User: The target is a bacterial universal stress protein.

Target sequence: MINIKKILVPIDFSETAELSLRYAASFAMEFGSQIHLLHVIEEEAMHPGNLEDPLHTMERWEKEAAEKLAALAARDQYKSLEISHAVRGGLTYETIIDEAQAKGVDLIIIGAHGESGFVDAWLGGTSYEVARKAPCPVLTVKATAHGFVQP

Starting minibinder sequence: SLPVPLNLYVYNEKFGRTLEFRLDAELDENLDDNEEAIASYVRELADQMTYMIENFEEIIKQQ

Here is the predicted structure of the unmutated complex.
């Protein structure tokens, strides 16, 4: 039997990311797993030429993301679970892989599509690159119109 | 019913390859807030993941 002690869930605050968290919570309830939430601030978004006040803006983004992650972790449906969270900056798939290695993650649950839908499917690249390069099994999930798990 | 697009990816160092495995487990949408149904569903998924990992070599040979 696969030993699911620690699950990494990358969060971009999309519906698909929330679905991934619900899957992770279900595994944690059944197997006693710990959950680690990770939000990555994209390296391109941190490029100084794109920002009016880069240092202040990046600090605000980190604080806002950390608050959103804490709120997700604090929802009543997850209150019995052990959930940690972090915000990192960098290239998204590389940062996810690095975090999985650093935390000794046993399973990554990640959305097949991000907040943008088609654009993230085109870039397909975050979930695809994570799936190819992760140091542990990767479970991809896709949001549907009909709840928890649907075609 | 159509399968949910839920895929497991596992890298195996011996073969230098990543396998993609579609997990086939059903949860009725009318039961998605039922703890017993969810627990059964998750255990079925874990069984399928275990099968892929323990039988990686056999699965490759069927390709």
């Amino acid at each position: 039997m696969i030993n699911i002690k620690k699950i990494l869930v990358p969060i971009d605050f999309s519906e698909t990311a929330e679905l991934s968290l619900r899957y992770a919570a279900s595994f944690a309830m059944e197997f006693g797993s710990q959950i680690h939430l990770l939000h990555v601030i994209e390296e391109e978004a941190m490029h100084p030429g794109n920002l009016e006040d880069p240092l202040h803006t990046m600090e605000r983004w980190e604080k806002e993301a950390a608050e959103k992650l804490a709120a997700l972790a604090a929802r009543d449906q997850y209150k019995s679970l052990e959930i940690s969270h972090a915000v990192r900056g960098g290239l998204t798939y590389e940062t996810i892989i690095d975090e999985a290695q650093a935390k000794g993650v046993d399973l990554i649950i990640i959305g097949a599509h991000g907040e943008s839908g088609f654009v993230d499917a085109w870039l397909g690249g975050t979930s695809y690159e994570v799936a190819r390069k992760a140091p542990c099994p990767v479970l991809t999930v896709k949001a549907t119109a009909h709840g928890f798990v649907q075609p | 019913s159509l399968p949910v697009p839920l895929n497991l990816y596992v890298y195996n160092e011996k073969f230098g390859r990543t396998l993609e495995f579609r997990l086939d487990a059903e949860l009725d949408e009318n039961l998605d807030d039922n703890e017993e149904a969810i627990a059964s569903y998750v255990r079925e998924l874990a069984d399928q993941m275990t099968y892929m990992i323990e039988n990686f070599e056999e699965i490759i040979k069927q390709q």

All structures and binding outcomes here are predictions, with no measurements behind them.

Give me a call on L45R in the binder: keep, cut, or indifferent?

Reply: Indifferent; predicted binding is flat. L45, in the binder's helix, rests against target F27, and arginine does too, probably through the hydrocarbon part of its side chain. Other contacts shift in both directions. The starting design remains the current lead.

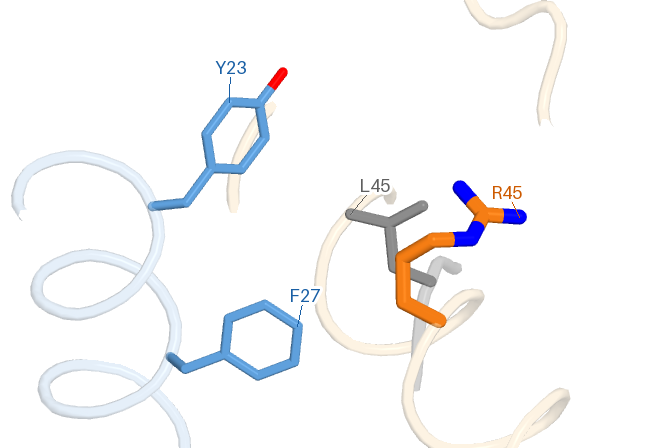
L45R beside target Y23 and F27, with the old side chain gray, the new one orange and target residues blue. Only one of the repeated predictions is pictured each time, with dashes for its possible hydrogen bonds; a bond that most other predictions lack is treated as absent in the text.

User: Describe how the L6N variant binds compared with the current lead.

Reply: It is predicted to bind about as well. L6, on the binder's first strand, lies against target Y23, L139 and V141. The polar asparagine makes no lasting contact, and the binder sits differently. The contacts don't explain why this costs so little. The lead is unchanged.

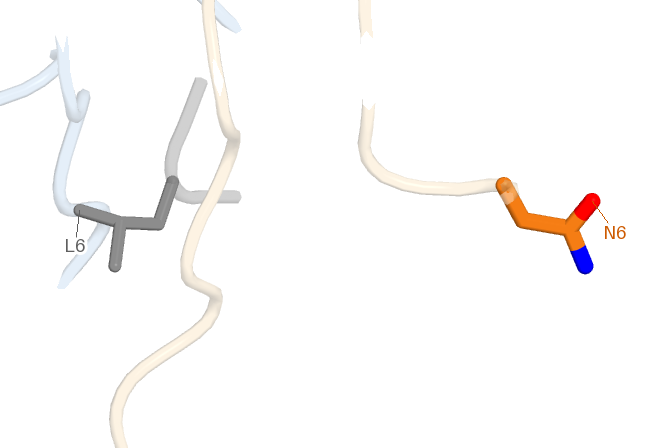
L6N, with the old binder laid onto the new pose.

User: Does L8S reduce binding to the target?

Reply: Yes, it reduces predicted binding, so L8 stays. This first-strand leucine only grazes target P137, V138 and L139. Serine has no stable contact, and the pose changes. One inference is that leucine's hydrophobic bulk helps hold the binder's own structure in a shape that fits.

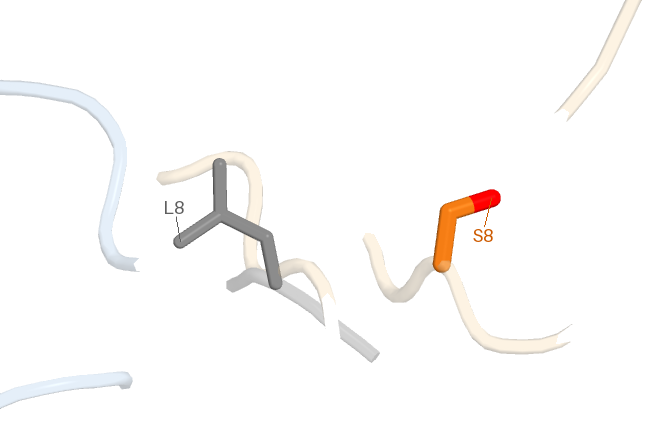
L8S, with the old binder superimposed on the new pose.

User: I'm curious whether R43K leaves the target bound more firmly.

Reply: No, less firmly in the prediction. From the binder's helix, R43 forms a salt bridge with target E30 and leans on target F31. Lysine keeps the bridge but loses F31, which suggests that arginine's longer reach and flat tip matter beyond its charge. R43 stays.

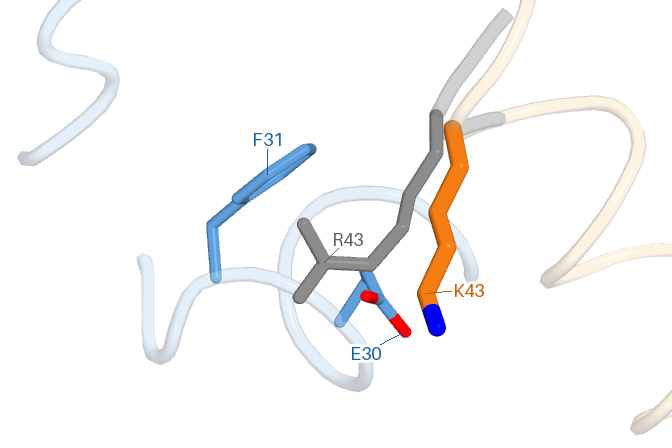
R43K beside target E30 and F31.

User: Keep, cut, or indifferent on P5T together with D33L?

Reply: Keep; predicted binding improves greatly. Binder P5 only skims target T140, V141 and K142, whereas T5 makes a backbone-to-backbone hydrogen bond with K142. Binder P3 gains the same kind of bond with target T144. Proline lacks a backbone NH and threonine suits strands, so the first strand plausibly pairs further along the target's strand.

In the binder's helix, neither D33 nor L33 holds a target contact, though L45 gains target L139, M49 gains target L107, and Y41 loses target Y23. The replacements come together, so neither can take the credit alone. This variant becomes the current lead.

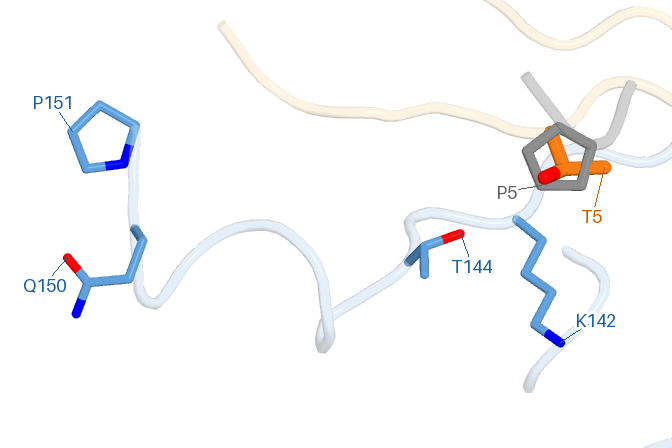
P5T beside target K142, T144, Q150 and P151.

User: How does the A25G variant compare with the current lead?

Reply: Its modelled binding is about the same. Position 25 is on the binder's second strand, and neither alanine nor glycine engages the target there. The lead keeps A25.

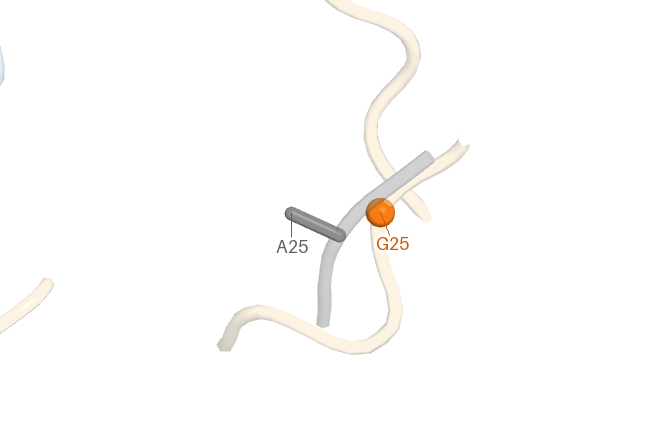
The binder's A25G replacement.

User: Does E54V weaken binding?

Reply: No, predicted binding holds. E54, in the binder's helix, only brushes target M1, and valine has no lasting contact, so little appears to be at stake. The replacement is not carried forward.

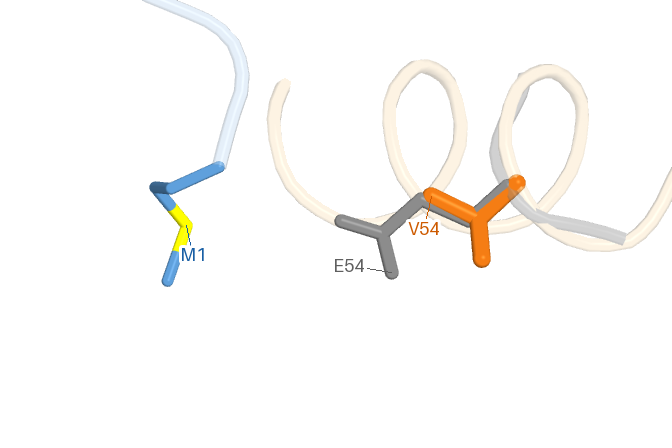
E54V beside target M1.

User: I'd like to know whether A37V holds the target more firmly than the current lead does.

Reply: Yes, more firmly, as computed. Neither residue at this helix position contacts the target steadily, so the effect looks indirect, perhaps from the larger valine adjusting how the helix sits. Binder E35 gains a salt bridge with target R22, binder I38 also meets R22, and binder Y9 reaches target V138. Meanwhile, binder L45 and M49 leave target F27. A37V joins P5T and D33L in the current lead.

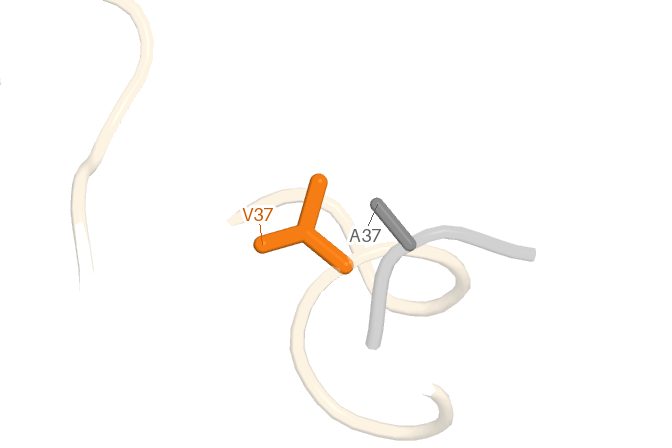
A37V, with the old binder laid onto the new pose.

User: What is your call on E54D?

Reply: Indifferent; expected binding is flat. In this lead, binder E54 donates or accepts a hydrogen bond at the backbone of target M1. The shorter aspartate loses it, while binder L33 picks up target Y23. That bond seems dispensable or easily offset. The lead keeps E54.

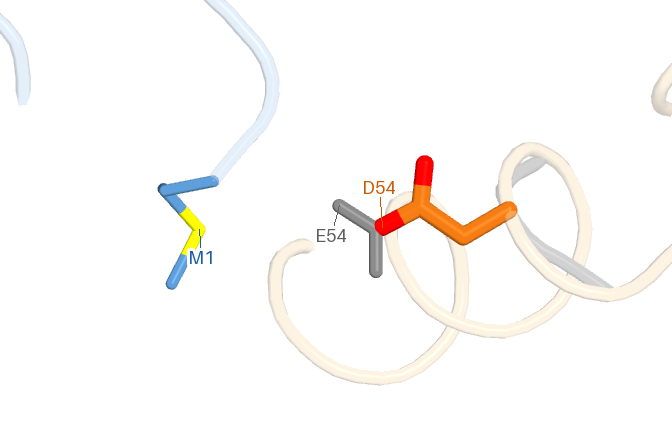
E54D beside target M1.

User: Describe how the Y9L variant binds relative to the current lead.

Reply: It is predicted to bind much as the lead does. Y9, on the binder's first strand, touches target W122, A131, V138 and T140. Leucine reaches target S127 and A131 and preserves the backbone pairing with V138. Binder Y11 and T18 also gain target R132 and Y128, respectively. The ring appears optional when another hydrophobic side chain maintains the pairing. Y9 stays.

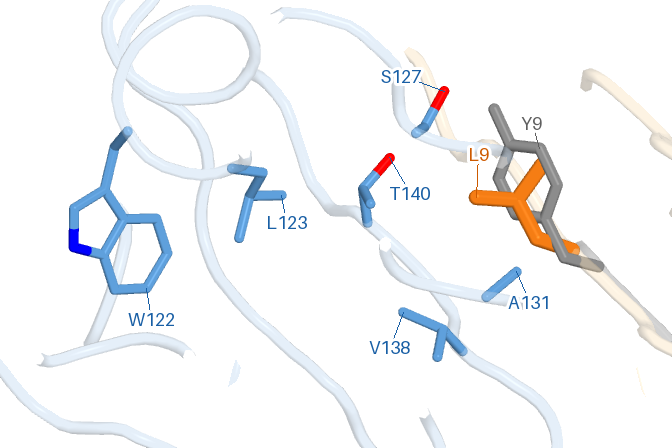
Y9L among target W122, L123, S127, A131, V138 and T140.

User: Does A25G reduce binding when made on the current lead?

Reply: No, it increases predicted binding. Binder A25 now grazes target Y23, and glycine gives that up. Binder Y41 settles against Y23, while binder V4 leaves target L19 and binder E35 loses its bridge to target R22.

The same replacement is neutral without A37V, so its value seems to depend on that background. Removing the methyl group may help only once it lies near target Y23. A25G is carried into the current lead.

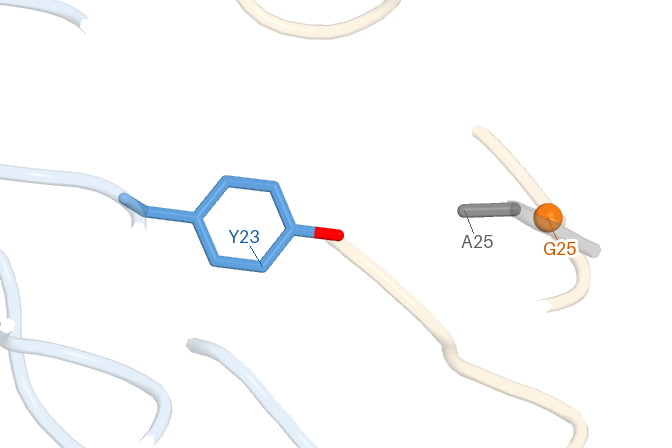
A25G beside target Y23.

User: I wonder whether F56P leaves the target more firmly bound.

Reply: No, far less firmly in the model. Neither residue has a stable target contact, but proline removes a backbone hydrogen bond donor from the helix along with a large hydrophobic ring, probably disturbing the binder's fold. Distant contacts rearrange, with binder L27, L31 and I38 losing target L19, R22 and Y23, respectively, while others form. F56 stays.

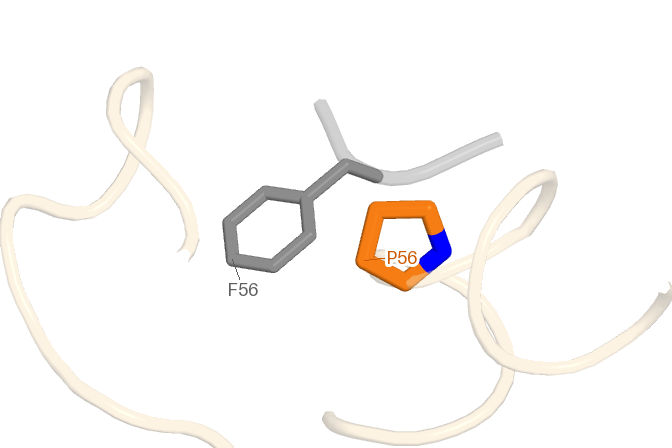
The binder's F56P replacement.

User: Give me a call on V42I with E54L.

Reply: Cut; predicted binding worsens sharply. In the binder's helix, V42 sits against target S26 and F27, and isoleucine extends to target E30 and F31 as well. L54 loses the faint touch that E54 has on target M1. Binder I38 also loses target Y23, and binder L27 moves from target L19 to Y23.

Since E54V and E54D are neutral on earlier leads, extra bulk at 42 displacing the helix is the likelier cause, but no variant isolates it.

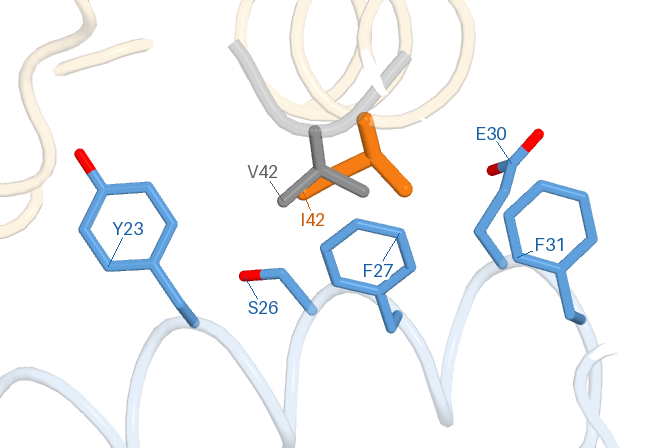
V42I among target Y23, S26, F27, E30 and F31.

User: How does the I38V variant bind next to the current lead?

Reply: It is expected to bind more weakly. I38, in the binder's helix, presses against target Y23, while valine, a carbon smaller, only skims target S26. Binder L27 and L31 lose target L19 and R22, although the helix gains contacts with target F27 and E30. Isoleucine's reach toward the tyrosine ring seems to steady this end of the interface, and I38 stays.

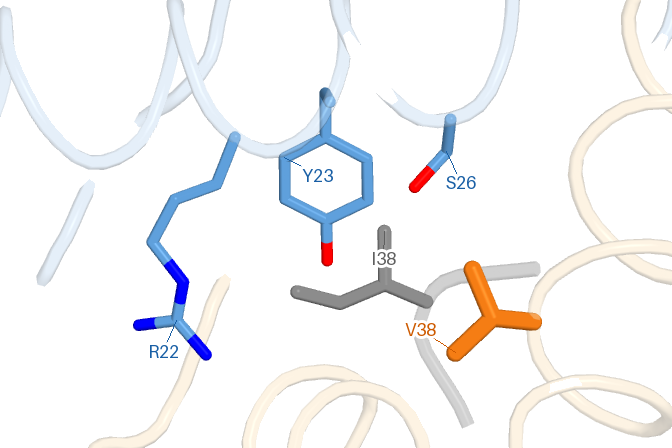
I38V beside target R22, Y23 and S26.

User: Does L2F with D32E reduce binding?

Reply: No, computed binding holds. On the binder's first strand, phenylalanine meets target A143 as leucine does. In its helix, D32 has a salt bridge with target R22, which the longer glutamate merely brushes. Either both replacements matter little or they cancel. Neither is carried forward.

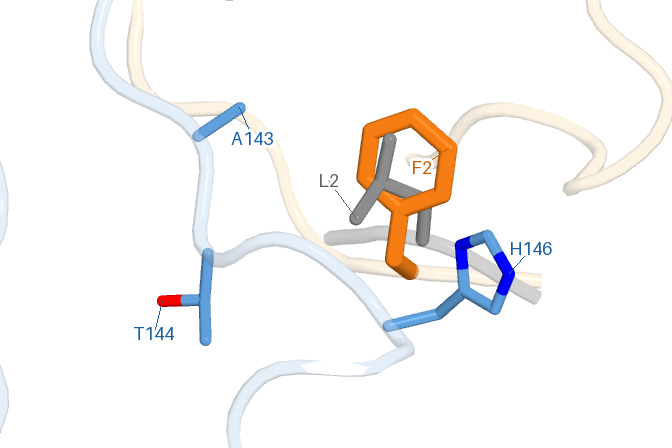
L2F beside target A143, T144 and H146.

User: I'm curious whether N7Y gives a firmer hold on the target.

Reply: No, the predicted hold is weaker. Both residues pair the binder's first strand with the backbone of target T140, so the contacts don't explain the loss. N7 stays.

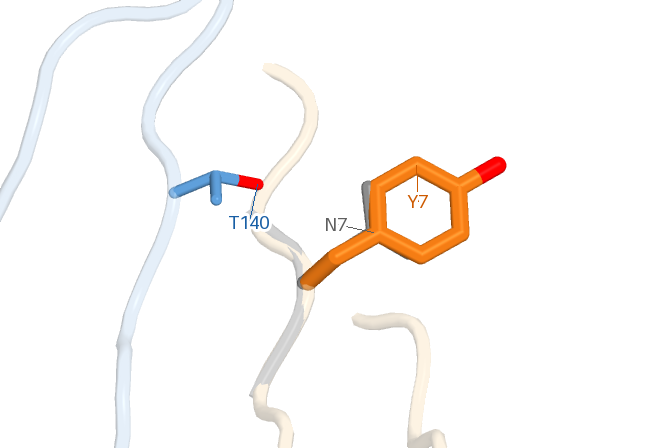
N7Y beside target T140.

User: Which design ranks highest overall?

Reply: The variant carrying P5T, A25G, D33L and A37V. Its predicted binding is far better than the start's, and its interface is modelled with confidence.

Its sequence: SLPVTLNLYVYNEKFGRTLEFRLDGELDENLDLNEEVIASYVRELADQMTYMIENFEEIIKQQ

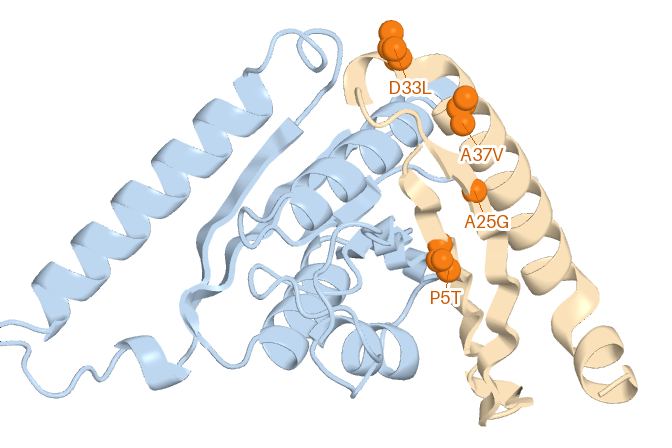
The whole final complex, with the target pale blue, the binder pale orange and side chains that differ from the start as orange spheres.

User: What does this target want from a binder?

Reply: The predictions favor a strand that pairs with the target's strand, alongside a helix covering the nearby hydrophobic surface. Binder P3, T5, N7 and Y9 bond through their backbones to target T144, K142, T140 and V138, respectively. Threonine at binder position 5 is favored, at least together with leucine at 33. Asparagine outranks tyrosine at 7, while 9 accepts tyrosine or leucine.

Along the binder's helix, the favored face is mostly hydrophobic. I38 and Y41 meet target Y23, V42 meets target S26 and F27, and A46 meets target F31. Binder L45, M49 and I53 together cover target L139, L107, P137 and I2, though arginine is tolerated at 45 in the starting design. Opposite target E30, arginine is preferred to lysine at 43. Away from direct contact, the binder does better with valine at 37 and, once that is present, glycine at 25. Position 54 tolerates valine or aspartate.

The predictions argue against shortening binder I38, putting serine at 8 or proline at 56, and combining V42I with E54L. They favor preserving the residues that appear to shape and seat the binder, even those that hardly touch the target.